Client: The target is a bacterial DUF2442 domain-containing protein: MRLVRIREARPLNDYRVQLTLTDGRVVERDLVPLLAGPVFEEIRNDEARFREMRVEGGTLVWPTGADLCPDVLIWGGLPPSDAASDAA

The starting nanobody, numbered sequentially, is: QWQLVESGGGLVQAGGSLRLSCTASGFTLSIYDTGWYRQTAGNEREWVAFINIFGRTYYADSVKGRFTISRDNAKNTVYLQMNSLKPEDTAVYYCATEVLDDRRFYKYWGQGTPVTVSS

Backbone model:
Amino acid sequence: MRLVRIREARPLNDYRVQLTLTDGRVVERDLVPLLAGPVFEEIRNDEARFREMRVEGGTLVWPTGADLCPDVLIWGGLPPSDAASDAA
Amino acid sequence: QWQLVESGGGLVQAGGSLRLSCTASGFTLSIYDTGWYRQTAGNEREWVAFINIFGRTYYADSVKGRFTISRDNAKNTVYLQMNSLKPEDTAVYYCATEVLDDRRFYKYWGQGTPVTVSS
Repeated sequence: MRLVRIREARPLNDYRVQLTLTDGRVVERDLVPLLAGPVFEEIRNDEARFREMRVEGGTLVWPTGADLCPDVLIWGGLPPSDAASDAA
Repeated sequence: QWQLVESGGGLVQAGGSLRLSCTASGFTLSIYDTGWYRQTAGNEREWVAFINIFGRTYYADSVKGRFTISRDNAKNTVYLQMNSLKPEDTAVYYCATEVLDDRRFYKYWGQGTPVTVSS
């Protein structure tokens, strides 16, 4: 079984991204909930910096050194299961 | 009412260790991102360590390899294990949780716990 990874990313407006996955799916994700903390502060406050994203090692990376977990991006960027059950 | 209470600070010799705790009441800590910051007199608070809701951790370069952030969901607590302490680690340590409201992040701060590292 091959692990699904991110092959390509196209930044969209308003901190959204279109992801092409290794299994052929194309999905759109809202990244705002994932851009918490000091490592993302520069990125979430400047859309031009957000658009500098690249795919490296099957996930998203920025020139600032910030990266995201690929599983979060592939599974839709949802909060932990406790928070997801509350969000209904 | 939301509260964050830091504890575990004190006086320790250089090379020593301390474990700081940040316990939340009034809300579930694990559904928010949490970090440790520190502040010396006359300076701005500087980021030290951060743990996101998925458990991924990040550290400032000055503490990498010496400090470890962790979360115990059952105790509604985030920890900072500080090893190999140096005099420059002397500061008041604060925890903060990040709350997303209307697509912006806001920090909710604890009151702080002082740490002194003597040479």

Consultant: All structures and binding effects here are computed predictions, not measurements.

Client: The first trial is F50Q+D101R. Binder F50 in CDR2 rests on target A36, G37 and P38, while D101 in CDR3 has no steady contact. What happens to affinity?

Consultant: Predicted affinity rises, making this the running best. Q50 hydrogen-bonds to the backbone of target A36 and V39, R101 grazes target A83, and the pose shifts. Glutamine plausibly satisfies exposed backbone as phenylalanine cannot, though neither replacement is isolated.

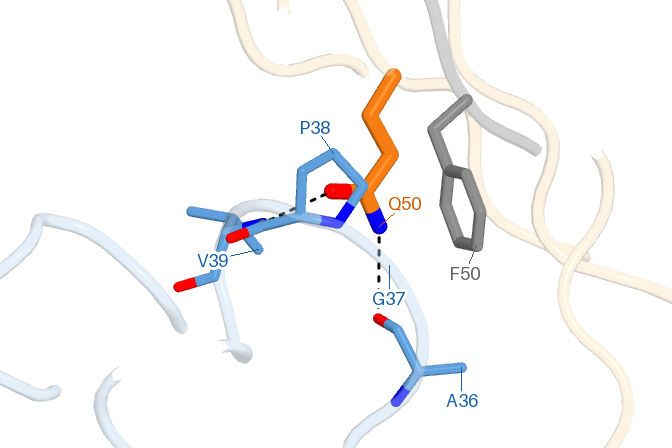
F50Q beside target A36 to V39, with the old side chain gray, the new one orange and target residues blue. The close-ups each come from a single predicted structure, whose polar contacts are dashed; some don't hold up in repeat predictions, and the text doesn't count them.

Client: In CDR2, I53 touches target P79 and F54 touches target V72. Is the I53W+F54Y variant a stronger binder?

Consultant: No, it is predicted to be weaker. W53 meets target V72 and L78 instead of P79, and Y54 hydrogen-bonds to target C69's backbone. These reasonable-looking contacts don't explain the loss.

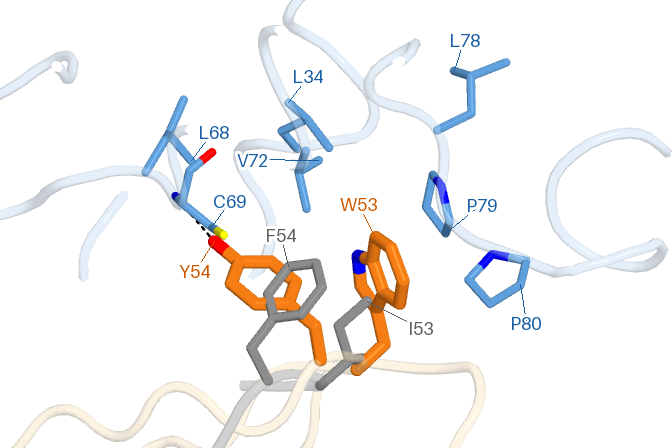
I53W+F54Y near target C69, V72, L78 and P79.

Client: S30K+I53W changes S30 in CDR1, which lacks a steady contact, and I53, which lies against target P79. Is binding enhanced?

Consultant: No, predicted binding is greatly diminished. No reliable pose emerges, so the cause is unclear.

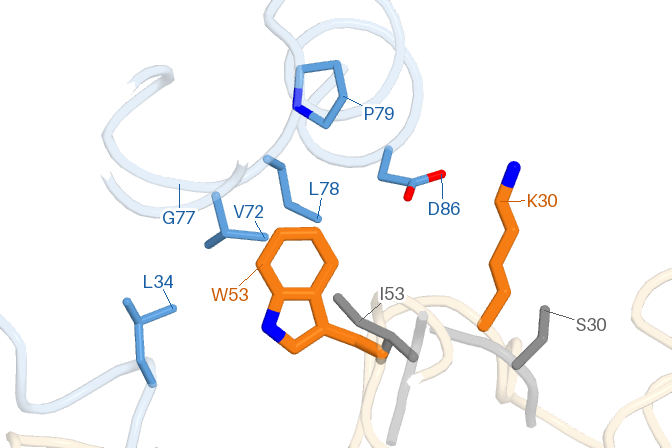
S30K+I53W with target L34, L78, P79 and D86.

Client: In CDR3, E98 forms a salt bridge with target R44, and R103 does so with target D14 and D30. Which way does E98W+R103W shift affinity?

Consultant: Sharply downward in the prediction, with no dependable pose. Exchanging complementary charges for bulky neutral rings is the likely problem.

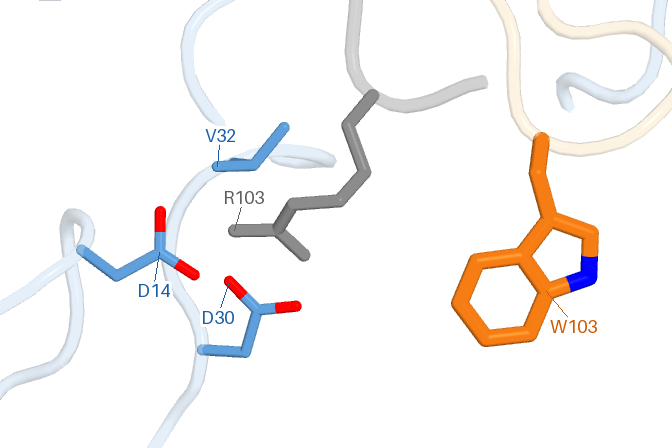
R103W laid onto the earlier pose, beside target D14, D30 and V32.

Client: Binder D33, I53 and F54 touch target A36, P79 and V72 respectively, while binder D102 has no steady partner. What happens with D33A+I53W+F54Y+D102S?

Consultant: Predicted affinity rises, and all four replacements carry forward. A33 still touches target A36. W53 lies against target L34, L78 and P79 and hydrogen-bonds to G77's backbone. Y54 meets target C69 and V72, and S102's backbone bonds to target D82.

The aromatic pair loses alone, so D33A, D102S or both appear to change how it fares. Perhaps removing a charge beside nonpolar A36 lets the loops settle differently.

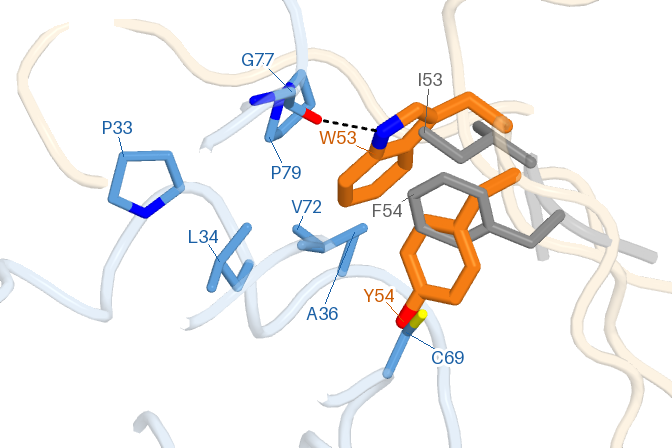
I53W+F54Y among target L34, C69, V72, G77 and P79.

Client: W53L replaces that ring against target L34, L78 and P79. Is this a stronger binder?

Consultant: No, it is modelled as weaker. L53 keeps only target P79, and binder Y54 loses target C69. The patch seems to need tryptophan's breadth, beyond simple hydrophobicity.

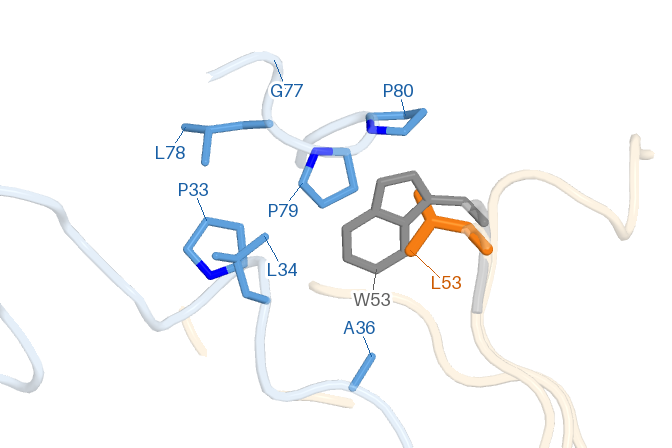
W53L near target L34, G77, L78 and P79.

Client: Binder Y54 touches target C69 and V72, Y58 hydrogen-bonds to target D67, R101 brushes target D82 and D86, and R103 pairs with target D14 and D30. Does Y54N+Y58W+R101Q+R103S enhance binding?

Consultant: No, expected binding is much diminished, and the binder cannot be placed reliably. Lost packing and salt bridges may both contribute.

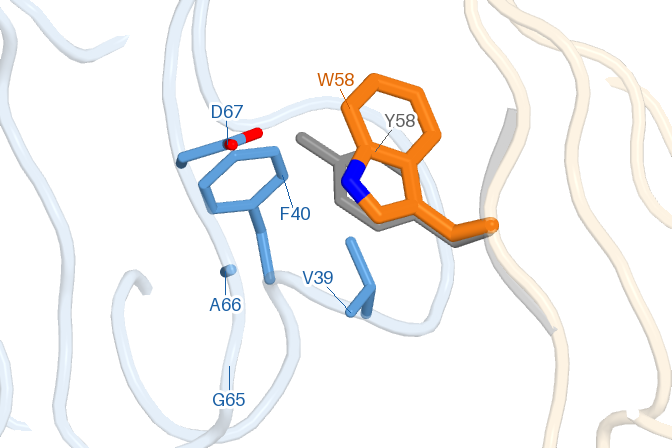
Y58W laid onto the earlier pose, near target V39, F40 and D67.

Client: Take R103S alone, replacing the arginine that pairs with target D14 and D30 and lies against V32. Which way does affinity move?

Consultant: Downward, according to the prediction. S103 only grazes target V32, and binder W53 loses its bond to target G77. Serine is probably too short to reach the acidic pair, and offers it no charge.

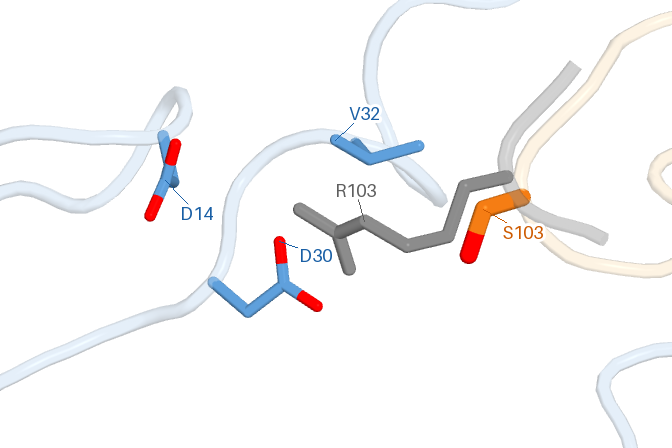
R103S beside target D14, D30 and V32.

Client: Binder Q50 bonds to the target backbone at A36 and V39, Y54 touches target C69 and V72, and R56 and Y58 engage target D67. What happens with Q50Y+Y54V+R56L+Y58F?

Consultant: Computed affinity falls steeply, leaving no trustworthy pose. Stripping CDR2 of its amide, positive charge and Y58 hydroxyl probably removes polar pairing that hydrophobic groups cannot replace.

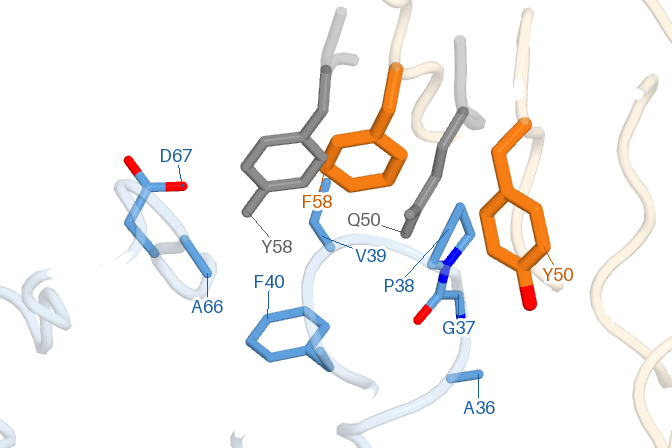
Q50Y+Y58F near target A36 to F40 and D67.

Client: Binder A33 touches target A36, Y54 meets target C69 and V72, R56 pairs with target D67, and S102 bonds to target D82. Is A33L+Y54R+R56Y+S102R stronger?

Consultant: No, it is predicted to be far weaker, with no convincing pose. Crowding at binder position 33 or losing the D67 salt bridge could matter, but the effects cannot be separated.

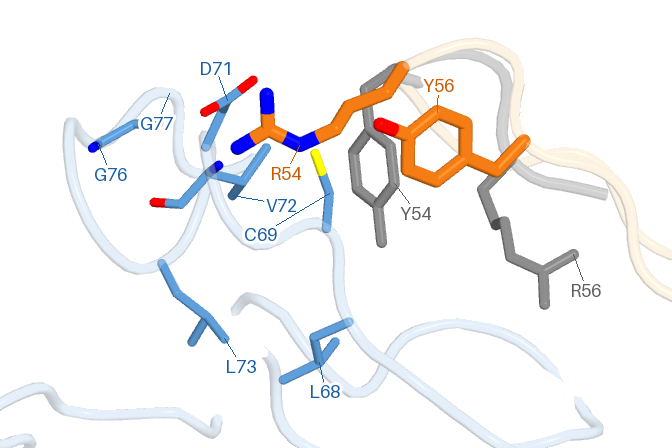
Y54R+R56Y laid onto the earlier pose, near target C69, D71 and V72.

Client: L29 in CDR1 makes no steady target contact. Does L29G enhance binding?

Consultant: Yes, predicted binding is enhanced, and this becomes the running best. G29 makes no steady contact either, but binder Y32 now meets target P33 and P79, and N52 bonds to target A36's backbone. Binder I31 loses target P80, W53 its bond to target G77, and Y54 its contact with target C69. Glycine's flexibility may let CDR1 and its neighbors rearrange.

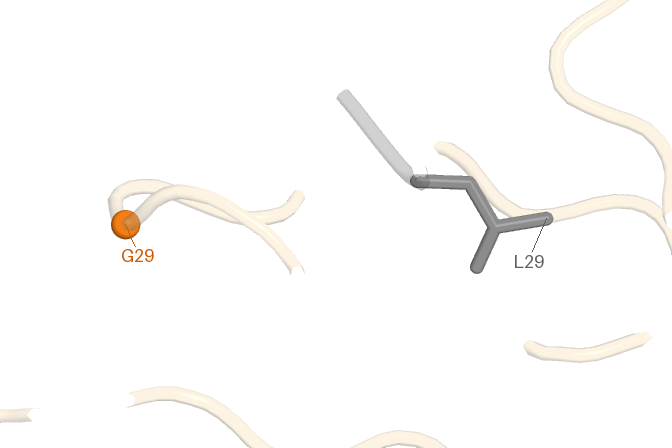
L29G, with the old binder laid onto the new pose and no target residue close enough to draw.

Client: Binder E98 pairs with target R44 and hydrogen-bonds to G37's backbone, but sits near the like-charged target E41. Predict the direction for E98G.

Consultant: Downward; expected affinity drops greatly, and no reliable pose remains. Glutamate's attractions apparently outweigh any repulsion, though glycine could also loosen the loop.

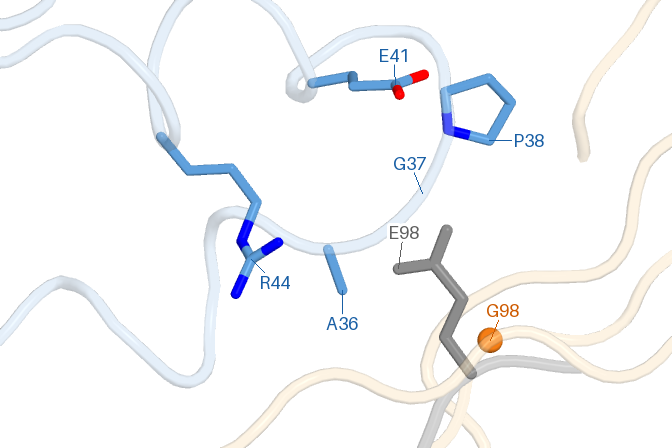
E98G beside target G37, E41 and R44.

Client: E98N puts a neutral amide in place of that same partner of target G37 and R44. What happens to affinity?

Consultant: Predicted affinity again falls steeply, without a settled pose. Polarity alone seems insufficient, suggesting that glutamate's charge, reach or both are needed.

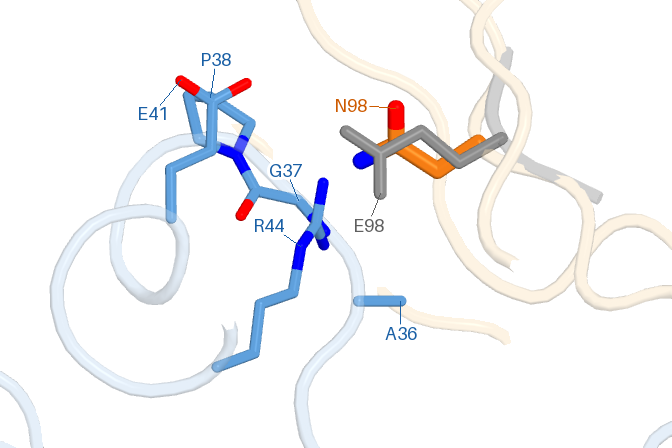
E98N laid onto the earlier pose, beside target G37, E41 and R44.

Client: Binder W53 now covers target L34, L78, P79 and P80 and bonds to P33's backbone, while R103 still pairs with target D14 and D30. Is W53V+R103F stronger?

Consultant: No, it is modelled as far weaker. V53 has no steady contact, and F103 merely brushes target V32. Binder Y54 gains bonds to the target backbone at G77 and L78, which apparently cannot offset the lost packing and salt bridges.

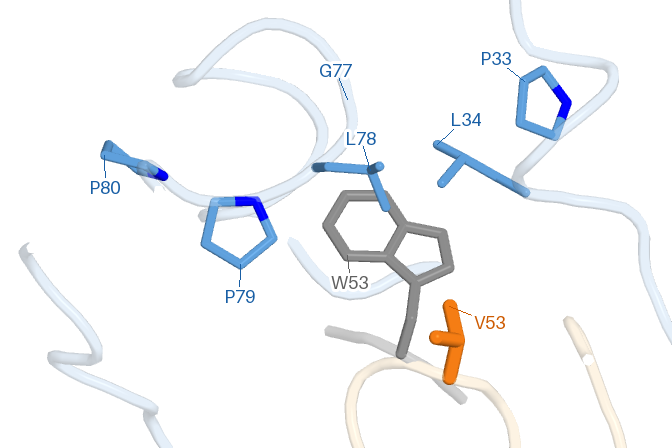
W53V near target P33, L34 and L78 to P80.

Client: Binder A33 touches target A36, while Y58 lies against target V39 and F40 and bonds to D67's backbone. Does A33E+Y58E enhance binding?

Consultant: No, computed binding is diminished. E33 touches target A36 and G37, E58 keeps target V39 but sits near acidic D67, and binder Q50 loses its backbone bonds. Repulsion and lost aromatic packing are plausible causes.

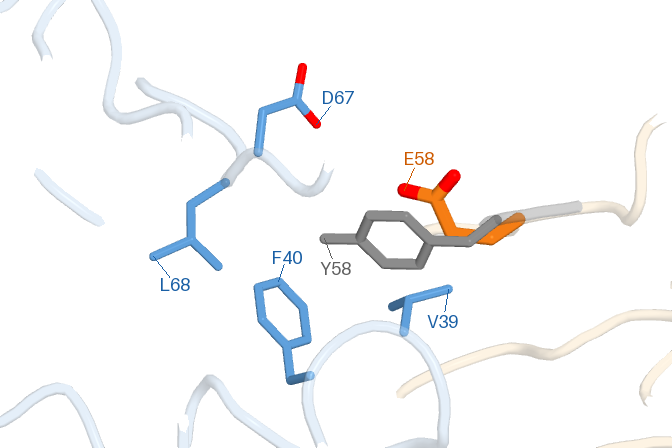
Y58E beside target V39, F40 and D67.

Client: A33D+W53I restores starting residues where A33 touches target A36 and W53 spans target L34 and L78 to P80. Which way does affinity shift?

Consultant: Downward, as modelled. D33 touches target A36 and G37, I53 only skims target P79, and binder N52 and Y54 lose bonds to the target backbone. This fits a need for the large ring, while aspartate's share is uncertain.

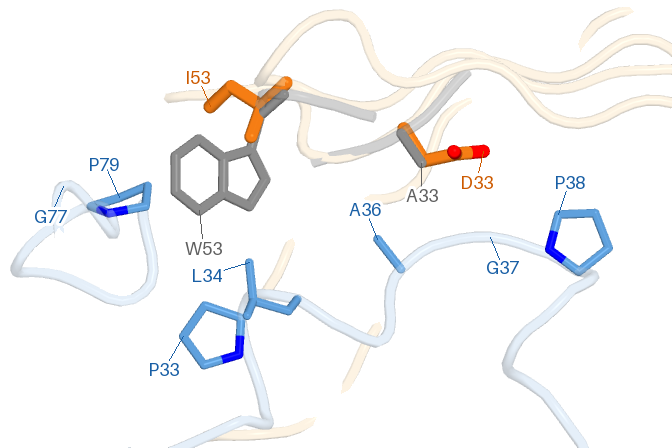
A33D+W53I near target L34, A36, G37 and P79.

Client: Which design is best overall?

Consultant: L29G+D33A+F50Q+I53W+F54Y+D101R+D102S has a confidently modelled interface and is predicted to bind far better than the start: QWQLVESGGGLVQAGGSLRLSCTASGFTGSIYATGWYRQTAGNEREWVAQINWYGRTYYADSVKGRFTISRDNAKNTVYLQMNSLKPEDTAVYYCATEVLRSRRFYKYWGQGTPVTVSS

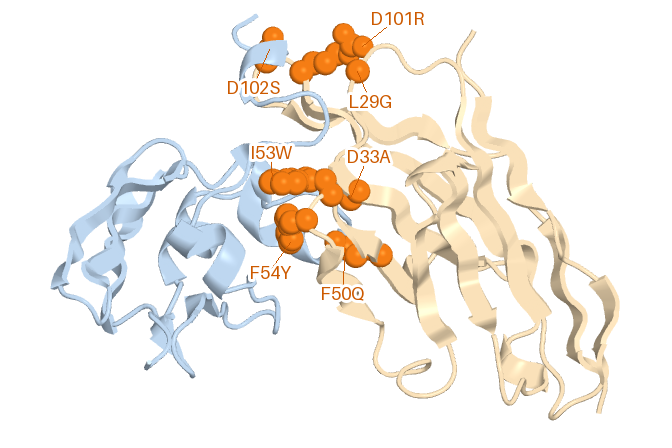
The final complex, with the target pale blue, the binder pale orange and changed side chains as orange spheres.

Client: What does this target want from a binder?

Consultant: The predictions favor long, complementary charges in CDR3, with E98 facing target R44 and R103 facing target D14 and D30. They also favor a broad tryptophan at binder position 53, against target L34 and L78 to P80, and glycine at binder position 29. Single replacements support each, although W53 pays off only in designs that also carry A33 and S102.

Grouped replacements give less certain support to binder Q50 as a hydrogen-bonding partner for the target backbone, a small neutral A33, aromatic Y54 against target V72, and positive R56 and aromatic Y58 beside target D67. The predictions argue against removing the salt bridges, shrinking W53, placing an acid near target D67, or trading CDR2's polar contacts wholesale for hydrophobic ones.